# Nanobody changes against Staphylococcus epidermidis class A sortase

The target is class A sortase from Staphylococcus epidermidis: MEQTYKNLNNGGLKFKPNSYVDNIKYLDSDKSKLDSNINYNFKSVKPINLLDIKDAKLDKRYVRGQIVIPSINLDLPILQGVSNNNLWFGASTMKSNQKLGEGNYALAGHTTDNSSLLFTPLHHIKYGDSIYLTDSVNIYIYKTDSIKIVSPNRGEVIRDDDNNKLLTLVTCSDVKGTNRLIIQAKFIKKEKLSQGNIGIFKL

Starting nanobody, numbered sequentially along the chain: QVQLVESGGGLVQSGDSLRLSCTASGRISRPLLRGWYRQAPGKRRELVADIFSVGGTNYADSVKGRFTISRDNTKDTVYLQMNSLKPEDTAVYYCNAENLLFDLDYWGKGTQVTVSS

Predicted complex (target, then binder):
């Protein structure tokens, strides 16, 4: 009769073992021509019917991190690659080889008719709100700087920015998928995960 | 501290139904995978069913069609509806919450389900 119980230390946190973490596919994953052939069209990020989710299965091999936005009560796993299956369970990385704290780290997620699920709470984010991400080693802190609604074909918003370290969050502007809500945030700092700062991830 | 509290177990007859509940005390993150496991005497603990925050579910083959897992999206409560119970379902049933990123699991104390023939 034991509540579980891992002893969390500075540098002692470990990613849950998953022996098959490298078999993911990104939406346009031809790496030899990635920048010249990337279609920045967001049409692959579609609204979904929540009733269809009942048959979906979480594939833990794609879990790479966690995103928390306290002001809007958003708390989701980060999954590697945009697929229908991954989008049903969390925020999905939109480019291969993107790294937290560098370039333009881009995540896609669904808007639903439930105000608390997936990326739906992003519709209430405000300028200056803090966004916390972790890759299980470090915490990365960003601050919301831009909130825009754009057409689905404005994919340039996820391009890396040579002069800035950005986080870009992408979802549908409504449940019909008419346009896209784009949140951009500027990188503030990176800290090693420790018992002193891990509480934001509810551990 | 997070604690998981199960309820709803008991002694029933073959063919009966039971509903188990698991409520979290303390704050449990929504990215956690929630589930029910069971352990019969002399056997290893096995997964019965699990559910993620948006309703995706898995079931052990031995309970498909008879058991239904559900989750209250506004509360930290998971349910297991167990229909058409068989003596083979006799076990201690444990509620679980599993962090998807860190090596952290939360377990309840368990609730006994006994199905007489």
């Amino acid at each position: 009769m034991e509540q579980t119980y891992k002893n969390l230390n500075n540098g002692g946190l470990k990613f849950k073992p998953n022996s098959y973490v490298d078999n993911i596919k990104y939406l346009d994953s031809d790496k030899s021509k990635l920048d010249s052939n990337i279609n920045y069209n967001f049409k692959s990020v579609k609204p979904i019917n929540l009733l269809d989710i009942k048959d979906a299965k979480l594939d833990k091999r794609y879990v790479r991190g966690q995103i928390v936005i306290p002001s809007i009560n958003l708390d989701l796993p980060i999954l590697q690659g945009v697929s229908n299956n991954n989008l049903w369970f969390g925020a999905s990385t939109m480019k291969s080889n993107q790294k937290l704290g560098e370039g333009n780290y881009a995540l896609a997620g669904h808007t639903t008719d439930n105000s608390s699920l997936l990326f739906t709470p992003l519709h209430h984010i405000k300028y200056g709100d803090s966004i916390y991400l972790t890759d299980s080693v470090n915490i990365y802190i960003y601050k919301t700087d831009s909130i825009k609604i754009v057409s689905p074909n404005r994919g340039e918003v996820i391009r890396d920015d040579d002069n800035n370290k950005l986080l870009t969050l992408v979802t549908c502007s409504d449940v019909k998928g008419t346009n896209r809500l784009i949140i951009q945030a500027k990188f503030i700092k990176k800290e090693k995960l420790s018992q002193g700062n891990i509480g934001i991830f509810k551990l | 501290q997070v604690q998981l509290v199960e309820s709803g177990g008991g002694l029933v007859q073959s063919g009966d139904s039971l509903r188990l509940s698991c409520t979290a005390s303390g704050r449990i993150s929504r990215p956690l995978l929630r589930g029910w496991y069971r352990q019969a005497p002399g056997k290893r603990r096995e997964l019965v069913a699990d559910i993620f925050s948006v309703g995706g579910t898995n079931y052990a083959d031995s309970v498909k069609g008879r058991f239904t897992i559900s989750r209250d999206n506004t509360k930290d409560t998971v349910y297991l509806q167990m229909n058409s119970l068989k003596p083979e379902d006799t076990a201690v049933y444990y509620c679980n919450a599993e962090n998807l990123l860190f090596d952290l699991d939360y377990w309840g104390k368990g609730t006994q389900v006994t199905v007489s023939s």

Every structure and effect on binding described here comes from computation, not experiment.

Round 1. With aspartate in place of Ser29, glutamate in place of Asn58 and leucine in place of Phe102, predicted binding would be severely compromised. In the starting design, which remains the reference, Ser29 rests against target Lys202, and Phe102 against target Ser136, Leu193, Ile198 and Leu203. The variant cannot be placed reliably, so poorer filling of that largely hydrophobic patch is only one possible cause.

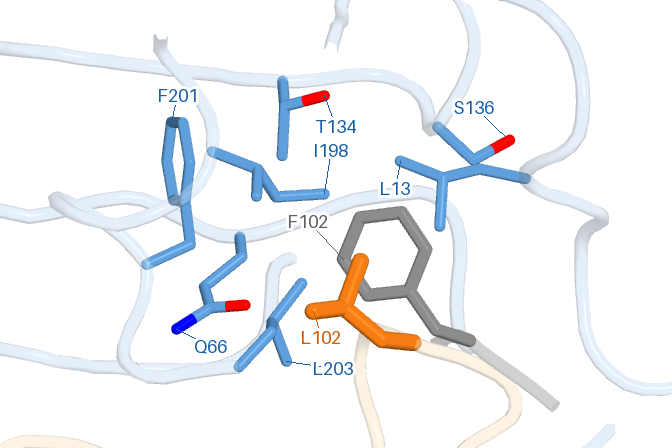
Leucine (orange) in place of binder Phe102 (gray), with target residues in blue, including Ser136, Ile198 and Leu203. Throughout, dashed lines are the polar contacts of just the one model drawn; some don't hold up in repeat predictions, and the text doesn't count them.

Round 2. The variant with valine in place of Pro31, leucine in place of Val54 and histidine in place of Tyr106 is expected to bind far less tightly than the reference. Beforehand, Pro31 lies along target Asp75, Leu76 and Pro77, and Val54 meets target Ile53, Phe89 and Leu118. Leucine might crowd the latter site, but no dependable pose emerges to show it.

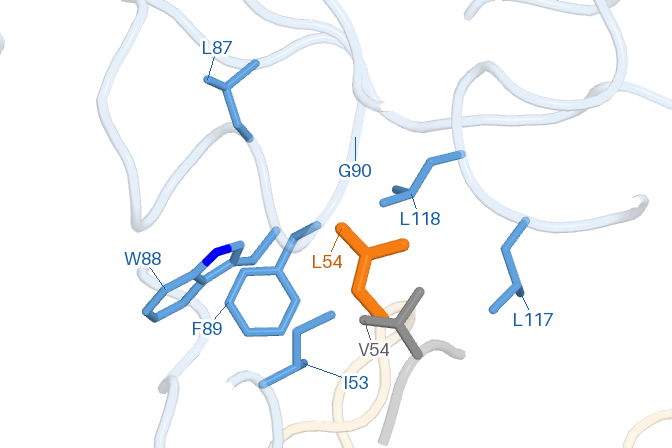
Leucine in place of binder Val54, with target Ile53, Phe89 and Leu118.

Round 3. Modelled with leucine in place of Arg30, serine in place of Pro31 and isoleucine in place of Gly56, the nanobody appears a much stronger binder and becomes the reference. In CDR2, Ile56 covers target Ile53, Ala56, Trp88 and Phe89, a nonpolar surface that glycine hardly reaches. In CDR1, Ser31 adds a hydrogen bond to target Gln66, while residue 30 stays marginal. Both the added burial and the new bond plausibly help.

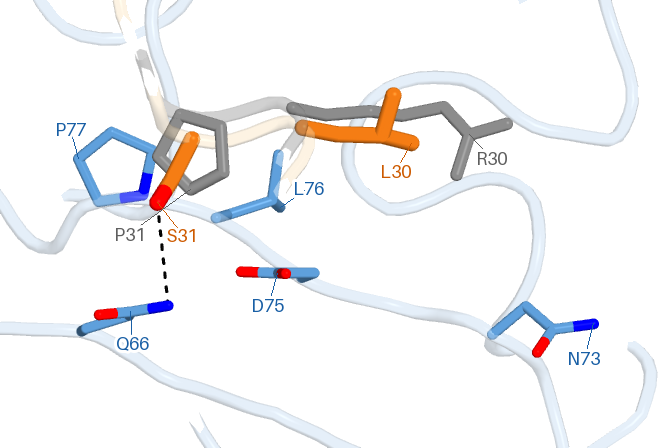
Serine in place of binder Pro31 and leucine in place of Arg30, with target Gln66, Asp75 and Pro77.

Round 4. Carrying tyrosine in place of Leu101 and serine in place of Phe102, the binder is predicted to attach far less firmly. In the reference, these CDR3 side chains cover target residues including Val63, Gly65, Leu193 and Leu203. The variant's position is uncertain, but tyrosine may be too bulky for the first site, or serine too small and polar for the second.

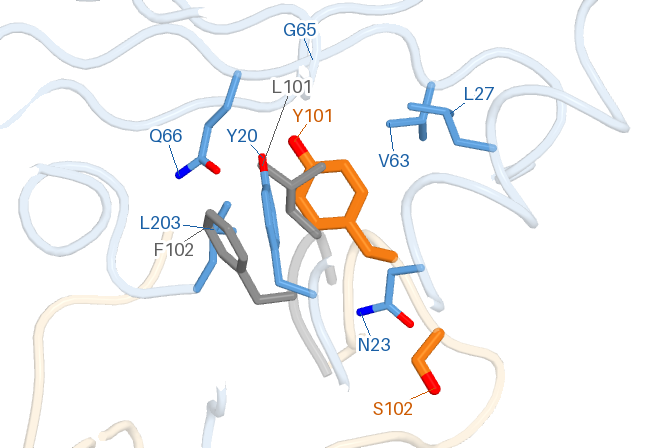
Tyrosine in place of binder Leu101 and serine in place of Phe102, with target Val63, Gly65 and Leu203.

Round 5. With threonine in place of Leu33, isoleucine in place of Leu100 and leucine in place of Phe102, computed binding would fall sharply. Ile100 loses target Val63, and Leu102 loses target Phe15 and Leu193. Backbone hydrogen bonds from CDR3 to target Lys16 and Asn18 also disappear. Both CDR3 replacements are still hydrophobic, which suggests that shape matters too.

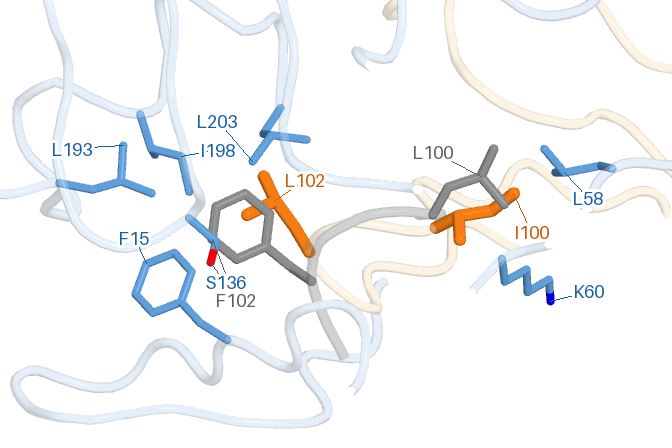
Leucine in place of binder Phe102 and isoleucine in place of Leu100, with target Phe15, Leu58 and Leu193.

Round 6. The variant with proline in place of Ser29, phenylalanine in place of Leu33 and valine in place of Leu100 is expected to bind much less tightly. Proline has no hydroxyl to keep serine's hydrogen bonds to target Gln66 and Asp75, and the shorter Val100 loses target Leu58 and Val63. In the shifted pose Phe33 settles against target Leu58 and Lys60, apparently without compensating.

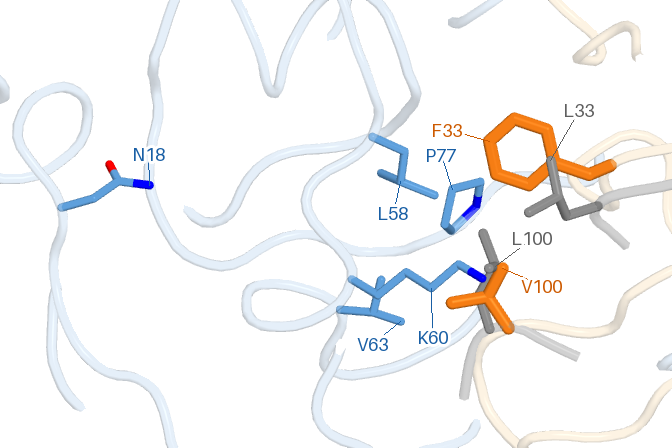
Valine in place of binder Leu100 and phenylalanine in place of Leu33, with target Leu58, Lys60 and Val63.

Round 7. Modelled with aspartate in place of both Ser29 and Glu98, the nanobody seems a far weaker binder. It has no trustworthy pose, so any explanation rests on the old contacts. Asp29 would bring a negative charge beside target Asp75, and the shorter Asp98 might miss the salt bridge that glutamate makes with target Lys60.

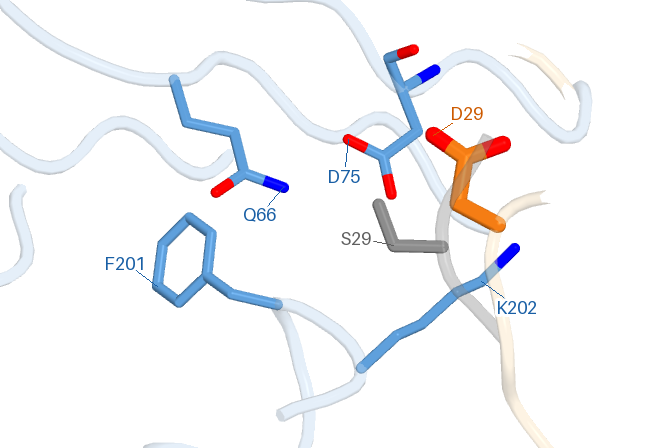
Aspartate in place of binder Ser29, with target Gln66 and Asp75.

Round 8. Carrying histidine in place of Ser31 and tyrosine in place of Phe102, the binder is predicted to attach less firmly. The pose moves, and His31 lacks serine's hydrogen bond to target Gln66. Tyr102 trades target Phe15, Ser136, Leu193 and Leu203 for Phe201 alone, perhaps because its hydroxyl is hard to bury there.

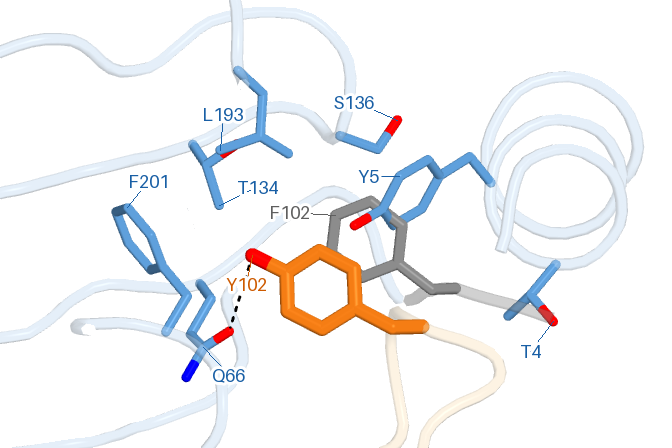
Tyrosine in place of binder Phe102, with target Ser136, Leu193 and Phe201.

Round 9. With asparagine in place of Ser29 and histidine in place of Asp103, predicted binding would be compromised. Asn29 hydrogen-bonds to the backbone of target Phe201 instead of to Gln66 and Asp75. As the binder shifts, residue 103 loses its backbone hydrogen bond with target Lys16. The new bond seemingly does not repay these losses.

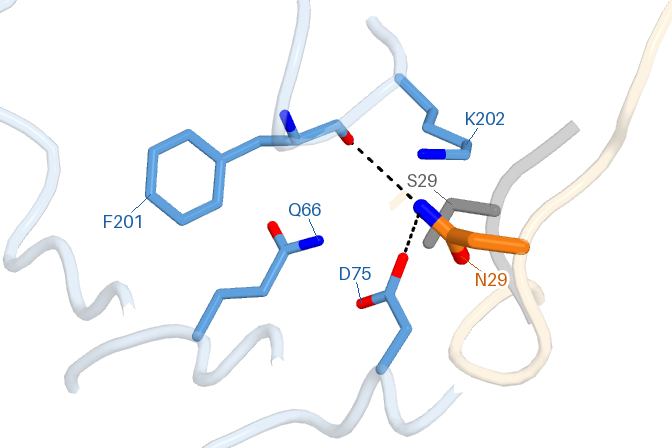
Asparagine in place of binder Ser29, with target Gln66, Asp75 and Phe201.

Round 10. The variant with asparagine in place of Leu100 and serine in place of Leu101 is expected to bind far less tightly. The reference's two leucines span target Leu58, Lys60, Val63, Gly65 and Ser136. Polar replacements would probably bury this surface poorly, although the modelling settles on no reliable arrangement.

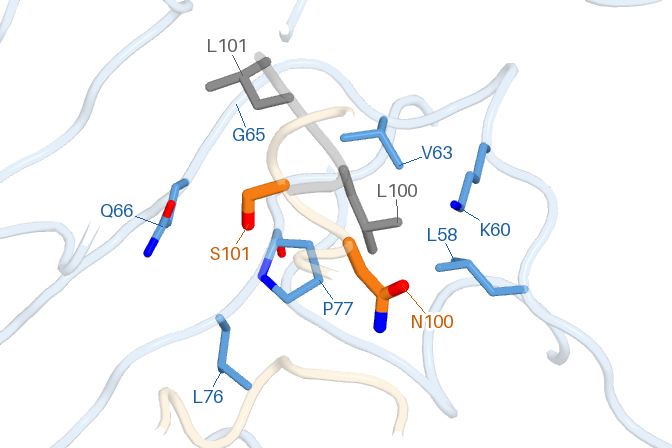
Asparagine in place of binder Leu100 and serine in place of Leu101, with target Leu58, Val63 and Gly65.

Round 11. Modelled with phenylalanine in place of Leu32, tyrosine in place of Phe52 and threonine in place of Val54, the nanobody appears a stronger binder and becomes the reference. Phe32 reaches target Leu203, whereas leucine has no steady partner. Tyr52 keeps target Phe89 and adds a hydrogen bond to the backbone of target Leu58, while Thr54 keeps target Leu118 and swaps Leu117 for Leu50. The pose shifts and Leu101 loses its backbone bond with target Asn18, so that bond appears dispensable.

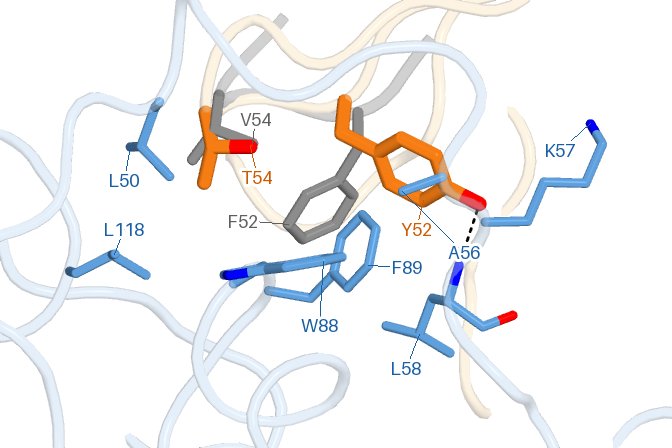
Tyrosine in place of binder Phe52 and threonine in place of Val54, with target Leu58, Phe89 and Leu118.

Round 12. Carrying leucine in place of Ile28, arginine in place of Ser29 and aspartate in place of Ser31, the binder is predicted to attach much less firmly. In an altered pose, Arg29 gives up hydrogen bonds to target Gln66, Asp75 and the Lys202 backbone, and brings its positive charge near that lysine. Asp31 makes no lasting contact, possibly because target Asp75 repels it.

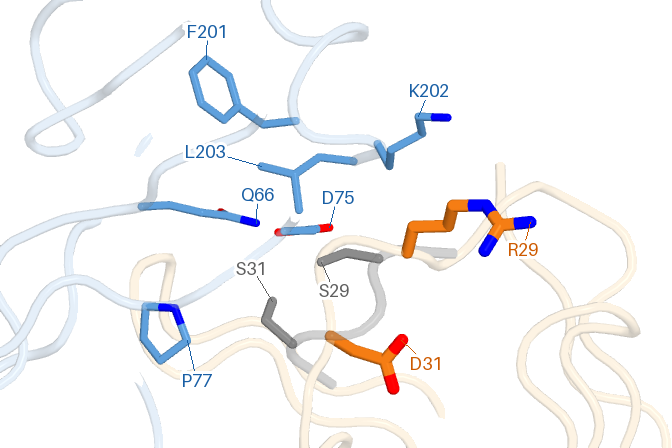
Arginine in place of binder Ser29 and aspartate in place of Ser31, with target Asp75 and Lys202.

Round 13. With alanine in place of Thr57 and valine in place of Leu104, computed binding would improve, making this variant the reference. Local contacts do not explain why: residue 57 loses a backbone hydrogen bond with target Asp55, and residue 104 leaves target Leu203. The benefit may be indirect, since Tyr106 now lies against target Leu203, Phe102 reaches target Thr134 and Ser31 hydrogen-bonds to target Asp75.

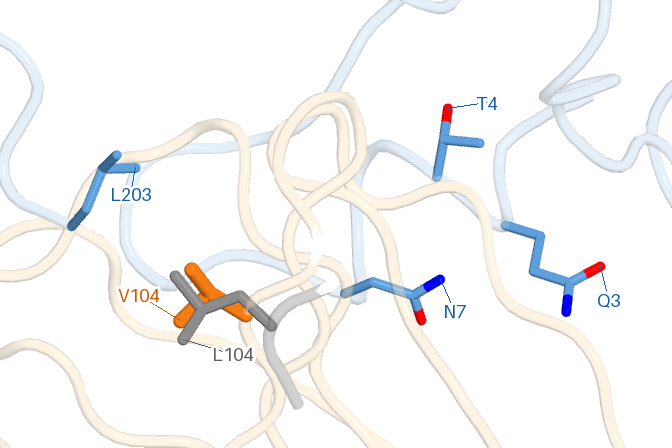
Valine in place of binder Leu104, with target Thr4 and Leu203.

Round 14. The variant with glutamine in place of Ser29, tryptophan in place of Leu100 and methionine in place of Leu101 is expected to bind far less tightly. Gln29 keeps none of serine's hydrogen bonds, Trp100 moves from target Pro77 to Leu58, and Met101 exchanges target Val63 for Gln66 and Thr134. The longer side chains may force the accompanying shift in pose, in which Leu30 and Ser31 also lose their bonds to target Asp75.

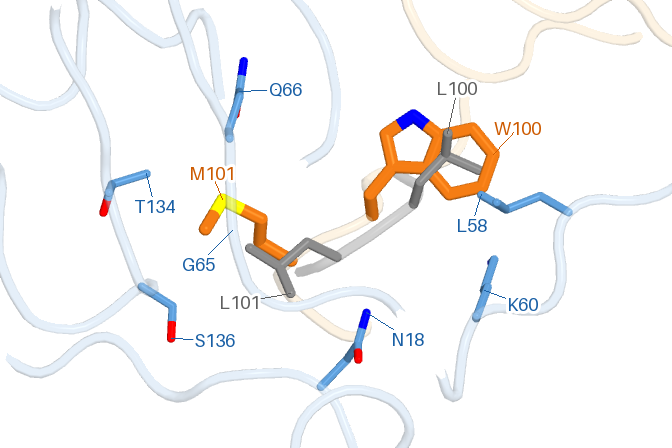
Tryptophan in place of binder Leu100 and methionine in place of Leu101, with target Leu58, Gln66 and Thr134.

Round 15. Modelled with threonine in place of both Ile28 and Ser29, and asparagine in place of Asp50, the nanobody seems a weaker binder. Residues 28 and 50 at most graze the target, which points toward position 29. Threonine retains a hydroxyl yet loses all of serine's contacts, perhaps because its extra methyl group does not fit. Leu30 also loses its backbone bond to target Asp75.

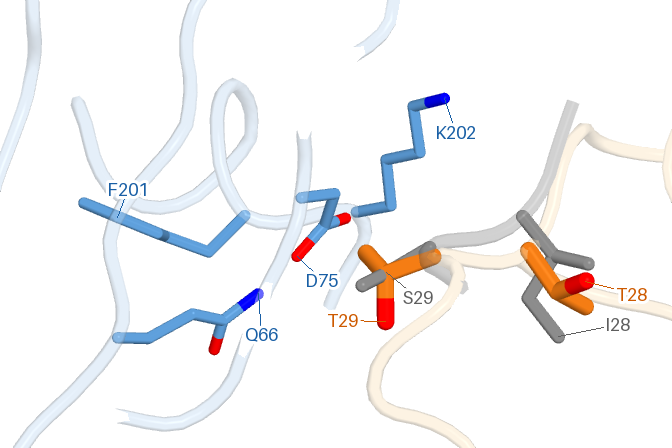
Threonine in place of binder Ile28 and Ser29, with target Gln66, Asp75 and Lys202.

The best design comes from round 13 and carries Leu30, Ser31, Phe32, Tyr52, Thr54, Ile56, Ala57 and Val104. Its interface is modelled with confidence, and it is predicted to bind far better than the starting nanobody.

Final sequence: QVQLVESGGGLVQSGDSLRLSCTASGRISLSFLRGWYRQAPGKRRELVADIYSTGIANYADSVKGRFTISRDNTKDTVYLQMNSLKPEDTAVYYCNAENLLFDVDYWGKGTQVTVSS

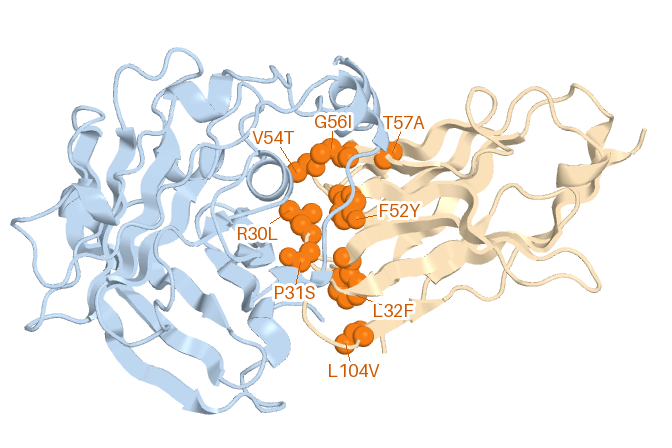
The final complex, with the target pale blue, the binder pale orange and side chains that differ from the start as orange spheres.

In CDR1, the predictions favor small hydrogen-bonding side chains: Ser29 facing target Gln66, Asp75 and Lys202, and Ser31 facing target Asp75. Beside them, an aromatic Phe32 meets target Leu203. In CDR2, they favor hydrophobic Ile56 over target Trp88 and Phe89, with Tyr52 and Thr54 combining packing with hydrogen bonds to the target backbone. In CDR3, they favor keeping nonpolar Leu100, Leu101 and Phe102 against the surface that includes target Pro77, Val63, Leu193 and Leu203, and acidic Glu98 beside target Lys60.

The predictions disfavor added charge at binder positions 29 and 31, and polar or differently shaped side chains at 100 to 102. Every variant that replaces Ser29 or one of those three CDR3 residues fares worse, even when the replacement is a close relative. Because each round combines changes, these preferences are inferred from recurring patterns and contacts, and no single change is shown to be responsible.